Reading a binder interface one substitution at a time: a minibinder against a fungal DUF7587 domain

Our target was a DUF7587 domain-containing protein from leotiomyceta, a large group of fungi, and the chain shown may be one domain of it. DUF stands for "domain of unknown function".

Target sequence: MGKRRYYEFQEESDDGSEDSESDFWDELVHLPDYQVENPSKQMFRVIASYPSGHEYNGDNHQPRPDSDDTLEARYPGEAETWGNVWEHFWWKRHPTPFISFFNNFETAIRWKDQFIRKGADEVHIFCYNTKYVGDLLDAHELAQEIERERSIRLGNRHQYEYLVCHMIDGRHCAGAYVFTE

The site had three parts. Its center was a strand running from Ala174 to Thr180, with Tyr177 in the middle. Beside it lay greasy helix residues, Phe105 and Ile109. Around the rim were Lys41, Gln42, Phe44, Pro65, Ser67 and the stretch from Gly170 to Cys173, so the surface offered exposed backbone, aromatic rings and a positive charge.

The binder was a minibinder of 69 residues.

Starting binder sequence: MLSAEMEEEYAEEIVEGVLSSKNGRLRVDLPVTISDMSRILFLVEDIIDVRYEVKRVNGKTRLLIEVVR

Backbone model:
Amino acid sequence: MGKRRYYEFQEESDDGSEDSESDFWDELVHLPDYQVENPSKQMFRVIASYPSGHEYNGDNHQPRPDSDDTLEARYPGEAETWGNVWEHFWWKRHPTPFISFFNNFETAIRWKDQFIRKGADEVHIFCYNTKYVGDLLDAHELAQEIERERSIRLGNRHQYEYLVCHMIDGRHCAGAYVFTE
Amino acid sequence: MLSAEMEEEYAEEIVEGVLSSKNGRLRVDLPVTISDMSRILFLVEDIIDVRYEVKRVNGKTRLLIEVVR
Repeated sequence: MGKRRYYEFQEESDDGSEDSESDFWDELVHLPDYQVENPSKQMFRVIASYPSGHEYNGDNHQPRPDSDDTLEARYPGEAETWGNVWEHFWWKRHPTPFISFFNNFETAIRWKDQFIRKGADEVHIFCYNTKYVGDLLDAHELAQEIERERSIRLGNRHQYEYLVCHMIDGRHCAGAYVFTE
Repeated sequence: MLSAEMEEEYAEEIVEGVLSSKNGRLRVDLPVTISDMSRILFLVEDIIDVRYEVKRVNGKTRLLIEVVR
């Protein structure tokens, strides 16, 4: 029953059958089809910090930014496959080549509140300028394609989300909103 | 919630303040919410290239802002 499902991905059979559904996850996303056409001027990334020994410190699925000039995905060398999009949306501790941003501040605030409720002692909402970002992907459209191909319901969970592939230059970061306990 | 006119007035004051600053930096505490500040900074970013940090301090919203060359 929930809107988000954890479906076991079936292993590919070696009996020579036409299991075309498993091939979808290995296919590359055709990135031009999913570019955001009219991006907001700004996008927001929420990074939570937890006290030492807190359970979420060992399972933080959001990449931590490089402290200098570049934010990298957790696995920046990995290919942009549909399997990696799926792992990013429903991830079970696997790093992906994608970085998530919200296209509006209110969504970022709701996530910040969630992290605080789960024990974060500091949360940053970083504001990034979308101008000249190379591959800025519409996460909602990616989610809709997965829904069509796999008959899985993701709903509107990604409707305010953009994905950036691999890395984003720190010059796009205009600043941060800092929340402490 | 600030009106659009007040957001514009704050944005203009911030732009003027940081550009008039000797070192291109400004610290200001405004009686606005964090959400108000995000809308104000959206307008500031349309005018000049800046870097900033925002947090709540003593019931006000503190902005640390500097011009990027």

It used two elements. Binder helix 2 laid Ile34 and Ser38 against target Phe105 and Tyr177, and placed Phe42, Glu45 and Asp46 near target Lys41 and Gln42. Binder strand 2 paired with the target strand through the backbones of Tyr52 and Val54. Every structure and every effect I describe was computed, resting on how a structure prediction model scored the interface; nothing was measured. Each variant was compared with the template, meaning the best design so far.

The first variant was K55R, on binder strand 2. Model output for K55R: improved binding to the target. Lys55 had packed against target Val178, and Arg55 did the same. Elsewhere, binder Arg51 now reached target Pro65. Arginine keeps the positive charge and is larger, which may have helped it cover Val178, but the contacts alone don't settle the matter. K55R entered the template.

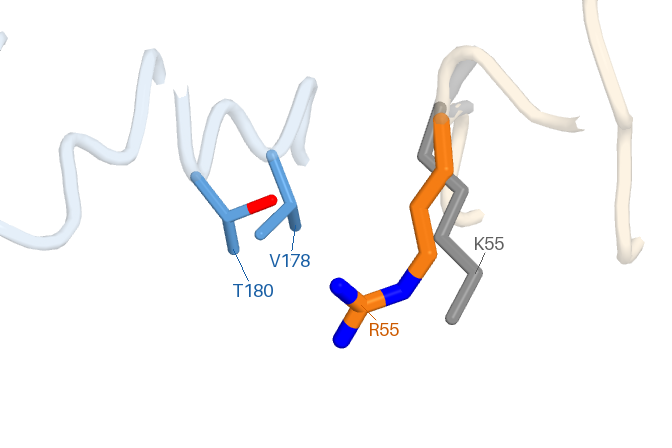
K55R in close-up, with the old side chain in gray, the new one in orange and target residues Val178 and Thr180 in blue. Each close-up shows one of several predicted models, with close polar atoms joined by dashes; the text counts only contacts that most of the models share.

Next came S38K + E45D + R55Q. This variant was predicted to bind the target far worse, and the template stayed as it was. Ser38 had sat on target Phe105 and Tyr177, Glu45 had hydrogen-bonded to target Gln42, and Arg55 had covered Val178. The model gave no dependable placement for the replacements. A charged lysine facing two aromatic rings is one plausible problem, but three changes came together and none can be blamed alone.

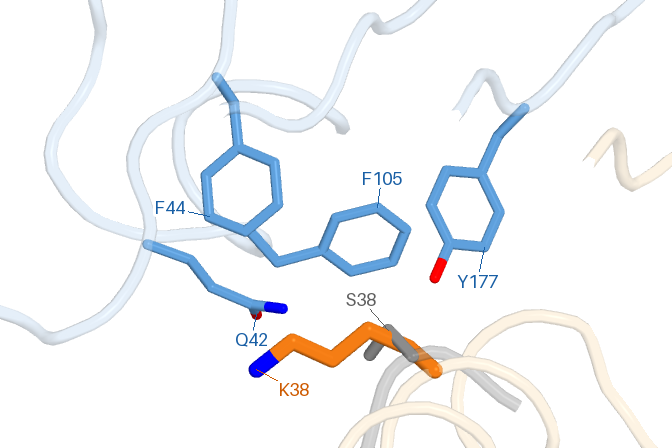
S38K in close-up, with target residues Gln42, Phe44, Phe105 and Tyr177.

Then S35D + S38D + Y52R. When placed in the template, this set shifted predicted binding strongly in the unfavorable direction, and it was not kept. Ser35 had only skimmed target Phe105, while Ser38 packed on Phe105 and Tyr177. Tyr52 did more: its backbone paired with target Ala174 and Ala176, and its ring lay over Ala174, Gly175 and Tyr177. The new contacts could not be read with any confidence. My inference is that three charged side chains suited this mostly uncharged patch poorly, though their shares can't be separated.

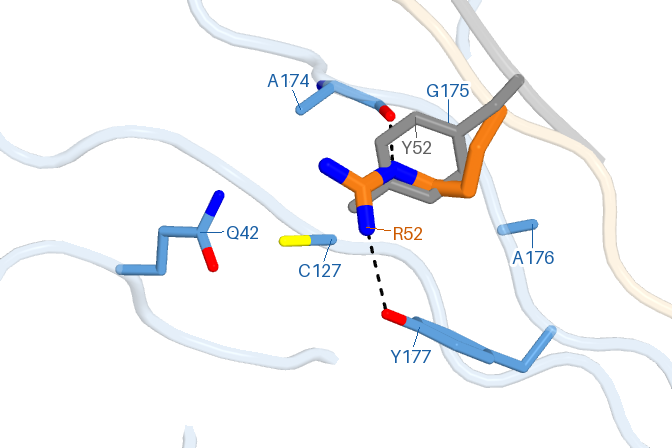
Y52R in close-up, with target residues Gln42, Cys127, Ala174, Gly175, Ala176 and Tyr177.

The next variant, Y52Q, changed Tyr52 alone. In terms of binding the target, Y52Q presumably made the binder far inferior to the template, which was left unchanged. Here there was no companion to share the blame. Glutamine has a backbone that can pair as tyrosine's does, but it has no aromatic ring to lay over target Ala174, Gly175 and Tyr177. Losing that ring probably mattered, although the model offered no reliable pose to confirm it.

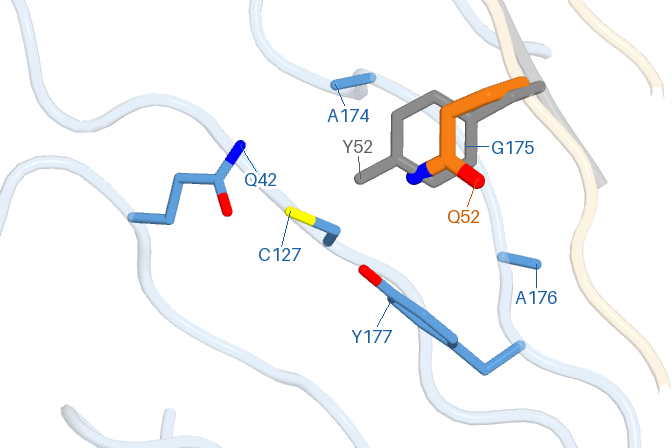
Y52Q in close-up, with target residues Gln42, Cys127, Ala174, Gly175, Ala176 and Tyr177.

L41F + E45A + Y52L followed. Applied to this binder, the set yielded a much looser predicted binder of the target, and the template stood. Leu41, on helix 2, had made only light contact with target Tyr177. Glu45 had held its hydrogen bond to Gln42, which alanine's side chain cannot make, and Tyr52 was the large strand contact. Leucine at 52 is greasy but not aromatic, so the missing ring is again a fair suspect. No trustworthy new contacts were available, and the three effects remain tangled.

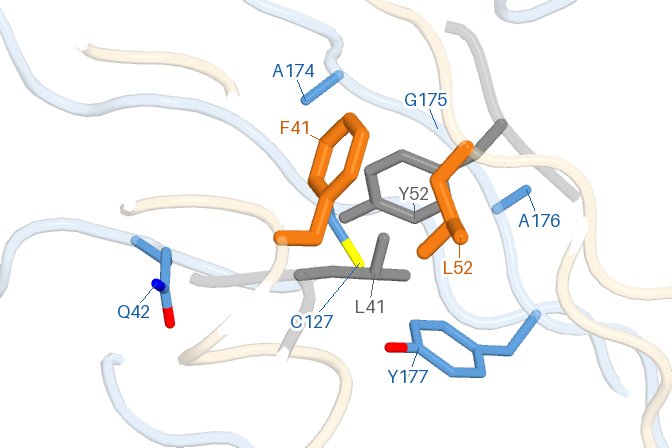
Y52L and L41F in close-up, with target residues Gln42, Cys127, Ala174, Gly175, Ala176 and Tyr177.

L41F was then tried by itself. Introduced into the template, L41F produced a predicted loss in binding to the target, a plain one rather than a collapse, and it was set aside. Phe41 touched target Gln42 and Tyr177 only lightly. Tyr52 gained a hydrogen bond to Tyr177, but Ser38 lost its packing on Tyr177 and Arg51 lost Pro65. The bulkier ring may have disturbed its neighbors, costing more than it added.

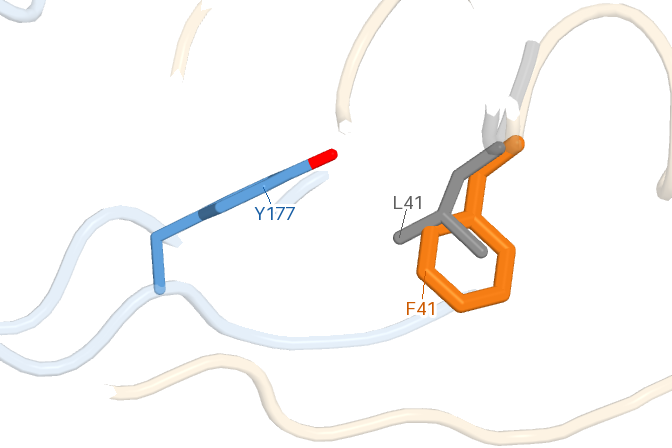
L41F in close-up, with target residue Tyr177.

The next pair was I34R + R51M. Model output for I34R + R51M: severely impaired binding to the target. The template was retained. Ile34, on helix 2, had been buried against target Phe105, Tyr177 and Phe179, and Arg51, on strand 2, had packed on Pro65. Neither new side chain could be placed with confidence. Putting a charged arginine into a greasy pocket is a likely cost, but the pair doesn't tell us how much R51M contributed.

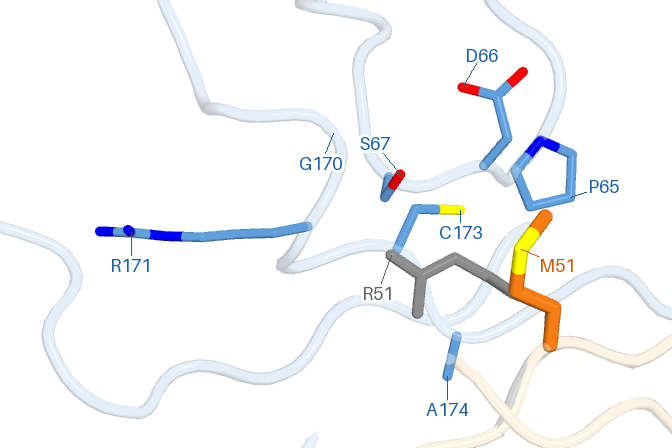
R51M in close-up, with the variant laid onto the earlier design's pose and target residues Pro65, Asp66, Ser67, Gly170, Arg171, Cys173 and Ala174.

D46Y came next, near the end of helix 2's contact surface. The D46Y variant was predicted to bind the target worse, so the template kept its aspartate. Asp46 had formed a salt bridge with target Lys41. Tyr46 made only a faint contact with the same lysine. The simplest inference is charge: tyrosine has no negative charge to offer that lysine.

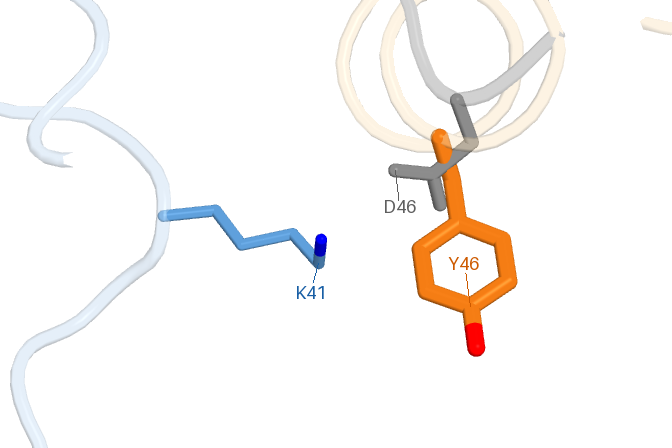
D46Y in close-up, with target residue Lys41.

Then E13A + L41M + V54I. When placed in the template, this set left predicted binding to the target about where it was, and it was not carried forward. Residue 13 sits on helix 1, with no steady target contact before or after. Met41 touched Gln42 and Tyr177 lightly. Ile54 kept everything Val54 had done: backbone pairing with target Ala176 and Val178, and packing on Tyr177. Valine and isoleucine are similar greasy side chains, which fits the small effect, though opposing changes could have cancelled.

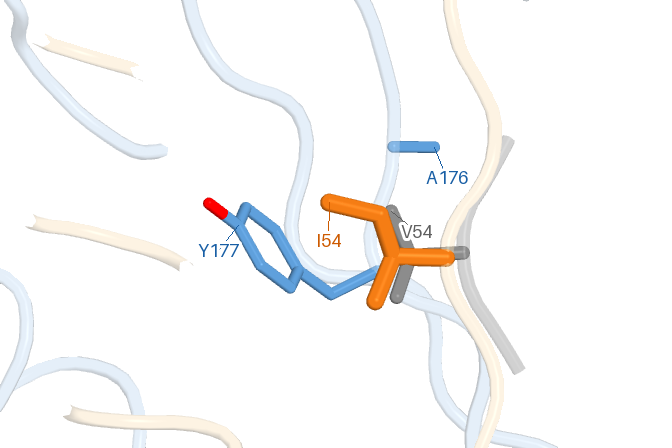
V54I in close-up, with target residues Ala176 and Tyr177.

L41F + E45D + Y52T was the next set. In terms of binding the target, it presumably made the binder far inferior to the template, which did not change. The contacts at stake were Leu41's light touch on Tyr177, Glu45's hydrogen bond to Gln42, and Tyr52's broad packing with its backbone pairing. What replaced them could not be resolved. Threonine is much smaller than tyrosine and can't cover the same surface, a reasonable suspicion but not an isolated one.

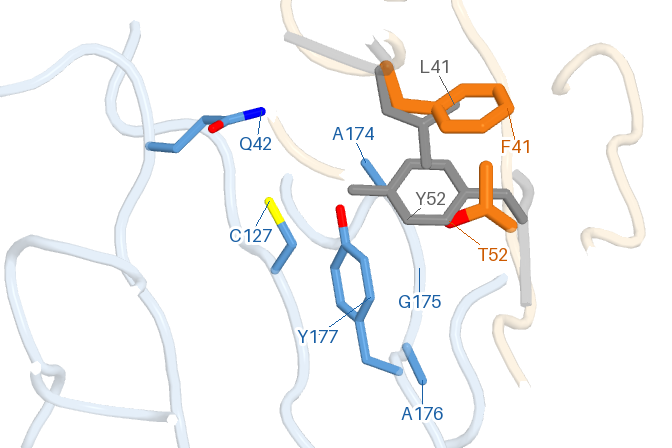
Y52T and L41F in close-up, with the variant laid onto the earlier design's pose and target residues Gln42, Cys127, Ala174, Gly175, Ala176 and Tyr177.

F42S + R51D + V54L followed. Applied to this binder, the set yielded a much looser predicted binder of the target, and it was dropped. Phe42 had packed on target Lys41 and Gln42, Arg51 on Pro65, and Val54 on Tyr177 while pairing through its backbone. The model was unsure where the new residues went. R51D reversed a charge beside target Pro65, which may have hurt, but the other two changes could have contributed.

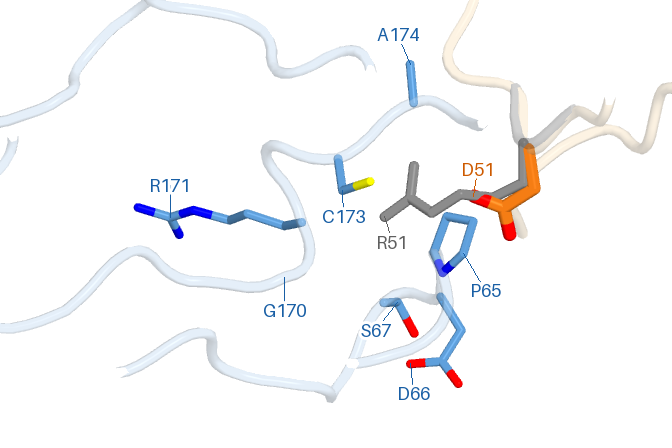
R51D in close-up, with the variant laid onto the earlier design's pose and target residues Pro65, Asp66, Ser67, Gly170, Arg171, Cys173 and Ala174.

Then S38H + F42S + R51K. Introduced into the template, this set produced a predicted gain in binding to the target, and all three substitutions were carried forward. His38 packed on target Phe44, Phe105 and Tyr177, and hydrogen-bonded to Tyr177. Ser42 gave up phenylalanine's packing but made hydrogen bonds to target Lys41, one of them through its own backbone. Lys51 still packed on Pro65 and now hydrogen-bonded to the target backbone at Gly170 and Cys173. Histidine's aromatic ring suits an aromatic patch, although the gain belongs to the set.

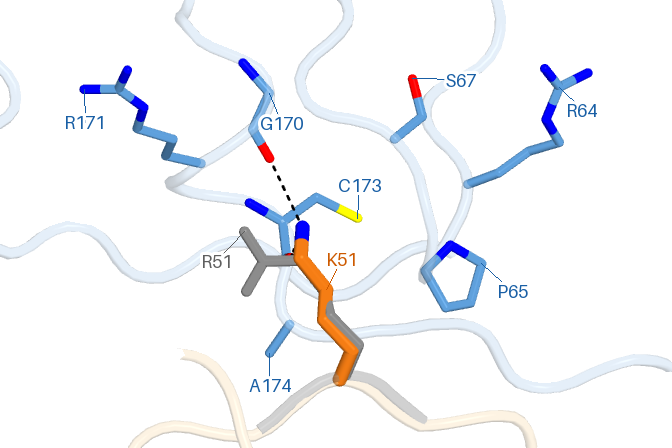
R51K in close-up, with target residues Arg64, Pro65, Ser67, Gly170, Arg171, Cys173 and Ala174.

On that new template came K51F + Y52L + V54N. Model output for K51F + Y52L + V54N: severely impaired binding to the target. The template was kept. All three positions lie on strand 2, where Lys51 held the target backbone, Tyr52 packed and paired, and Val54 did both as well. No firm contacts emerged for the replacements. Phenylalanine's side chain cannot form lysine's hydrogen bonds, which is one likely loss among several.

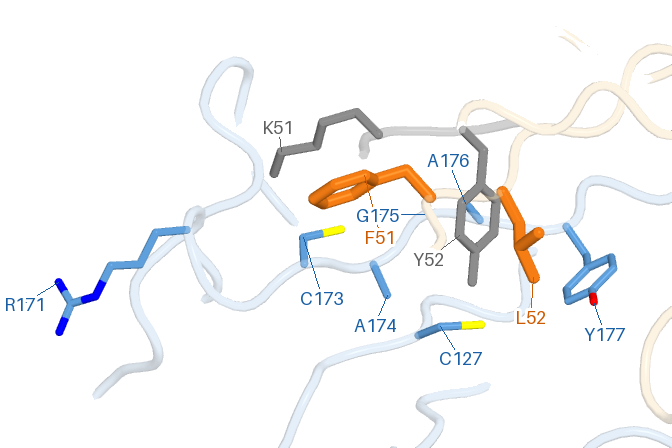
Y52L and K51F in close-up, with target residues Cys127, Arg171, Cys173, Ala174, Gly175, Ala176 and Tyr177.

K51I + Y52N was next. This variant was predicted to bind the target far worse, and the template remained in place. Isoleucine took over from the lysine that had reached the backbone of Gly170 and Cys173, and asparagine from the tyrosine over Ala174, Gly175 and Tyr177. Their new positions were too uncertain to interpret. Each polarity was in effect swapped, greasy for charged and polar for aromatic, a poor match on inference, with the blame undivided.

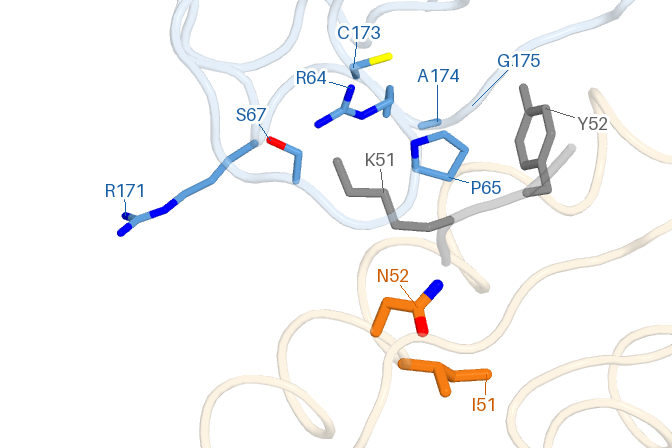
K51I and Y52N in close-up, with the variant laid onto the earlier design's pose and target residues Arg64, Pro65, Ser67, Arg171, Cys173, Ala174 and Gly175.

E45M + R56P followed. When placed in the template, this pair shifted predicted binding favorably, and both substitutions were kept. Glu45's hydrogen bond to target Gln42 gave way to packing by Met45 on the same residue. Arg56, on strand 2, had no steady target contact, whereas Pro56 packed on Phe179. Ser42 lost a hydrogen bond to Lys41. The added nonpolar contact may have outweighed that loss, but we can't say which substitution mattered more.

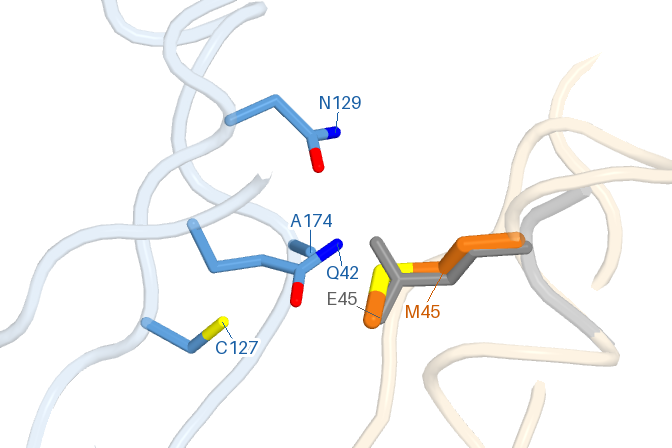
E45M in close-up, with target residues Gln42, Cys127, Asn129 and Ala174.

E53M was tried alone, again on strand 2. In terms of binding the target, E53M presumably made the binder about on par with the template, so Glu53 stayed. Glu53 had packed on target Val178; Met53 packed on Pro65 and Ala176 instead. One set of modest contacts seems to have been exchanged for another.

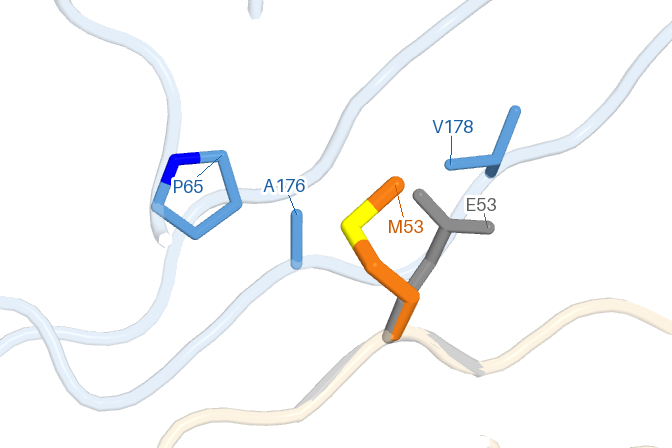
E53M in close-up, with target residues Pro65, Ala176 and Val178.

Then I34L + Y52V + V54W. Applied to this binder, the set yielded a much looser predicted binder of the target, and the template was left alone. Ile34 had packed on target Phe105, Tyr177 and Phe179, while Tyr52 and Val54 had joined the two strands. The model could not say where the new side chains settled. All three replacements are greasy, so greasiness alone was evidently not enough; changes in size and the lost tyrosine ring are plausible reasons.

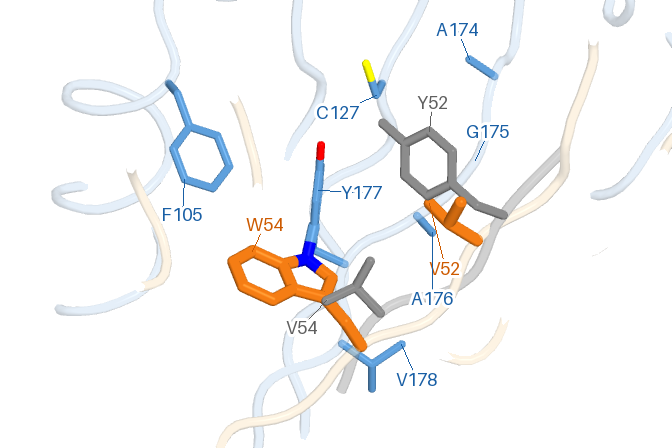
Y52V and V54W in close-up, with target residues Phe105, Cys127, Ala174, Gly175, Ala176, Tyr177 and Val178.

That was the last variant, so the overall best was the template formed by E45M + R56P. Relative to the start it carried K55R, S38H, F42S, R51K, E45M and R56P, and it was predicted to bind far better.

Final binder sequence: MLSAEMEEEYAEEIVEGVLSSKNGRLRVDLPVTISDMHRILSLVMDIIDVKYEVRPVNGKTRLLIEVVR

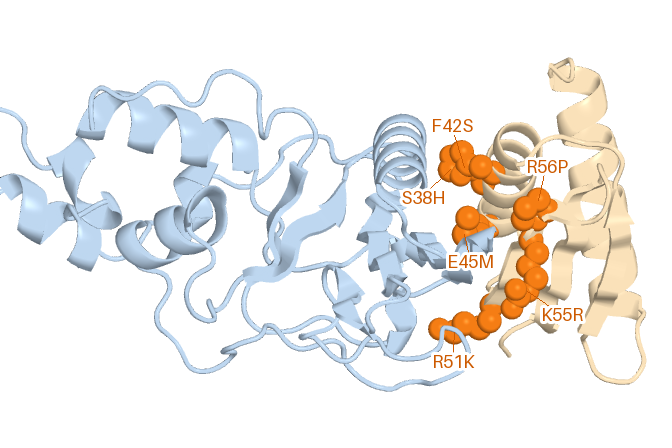
The whole final complex, with the target in pale blue, the binder in pale orange and the side chains that differ from the start shown as orange spheres.

What, then, does this target want from a binder? The predictions favor a strand that pairs with target Ala174 to Val178, carrying tyrosine at binder position 52. Glutamine failed there on its own, and arginine, leucine, threonine, asparagine and valine all failed in company. At 54, valine serves well and isoleucine appeared tolerable; leucine, asparagine and tryptophan appeared only in sets that failed.

At 51, the predictions favor a long, positively charged side chain, with lysine reaching the target backbone around Gly170 and Cys173. Methionine, aspartate, phenylalanine and isoleucine all sat in failing sets. Arginine at 55 is favored over lysine. Position 53 is forgiving, at least between glutamate and methionine, and proline at 56 came with a gain, though alongside E45M.

On the helix, keep isoleucine at 34 against Phe105, Tyr177 and Phe179; arginine and leucine there were never tested alone. At 38, histidine came with a gain, while lysine and aspartate came with large losses, all in combinations. Keep the acid at 46 for target Lys41. Leave 41 as leucine, since phenylalanine alone was worse. Methionine at 45 and serine at 42 both belonged to improved sets, but serine also appeared in a failing one, so its value depends on its company or remains unproven.

The broad advice is to match the aromatic patch with aromatic or greasy side chains, meet Lys41 with a negative charge, and avoid disturbing the paired strand. Whether any of these designs truly binds is a question for the bench.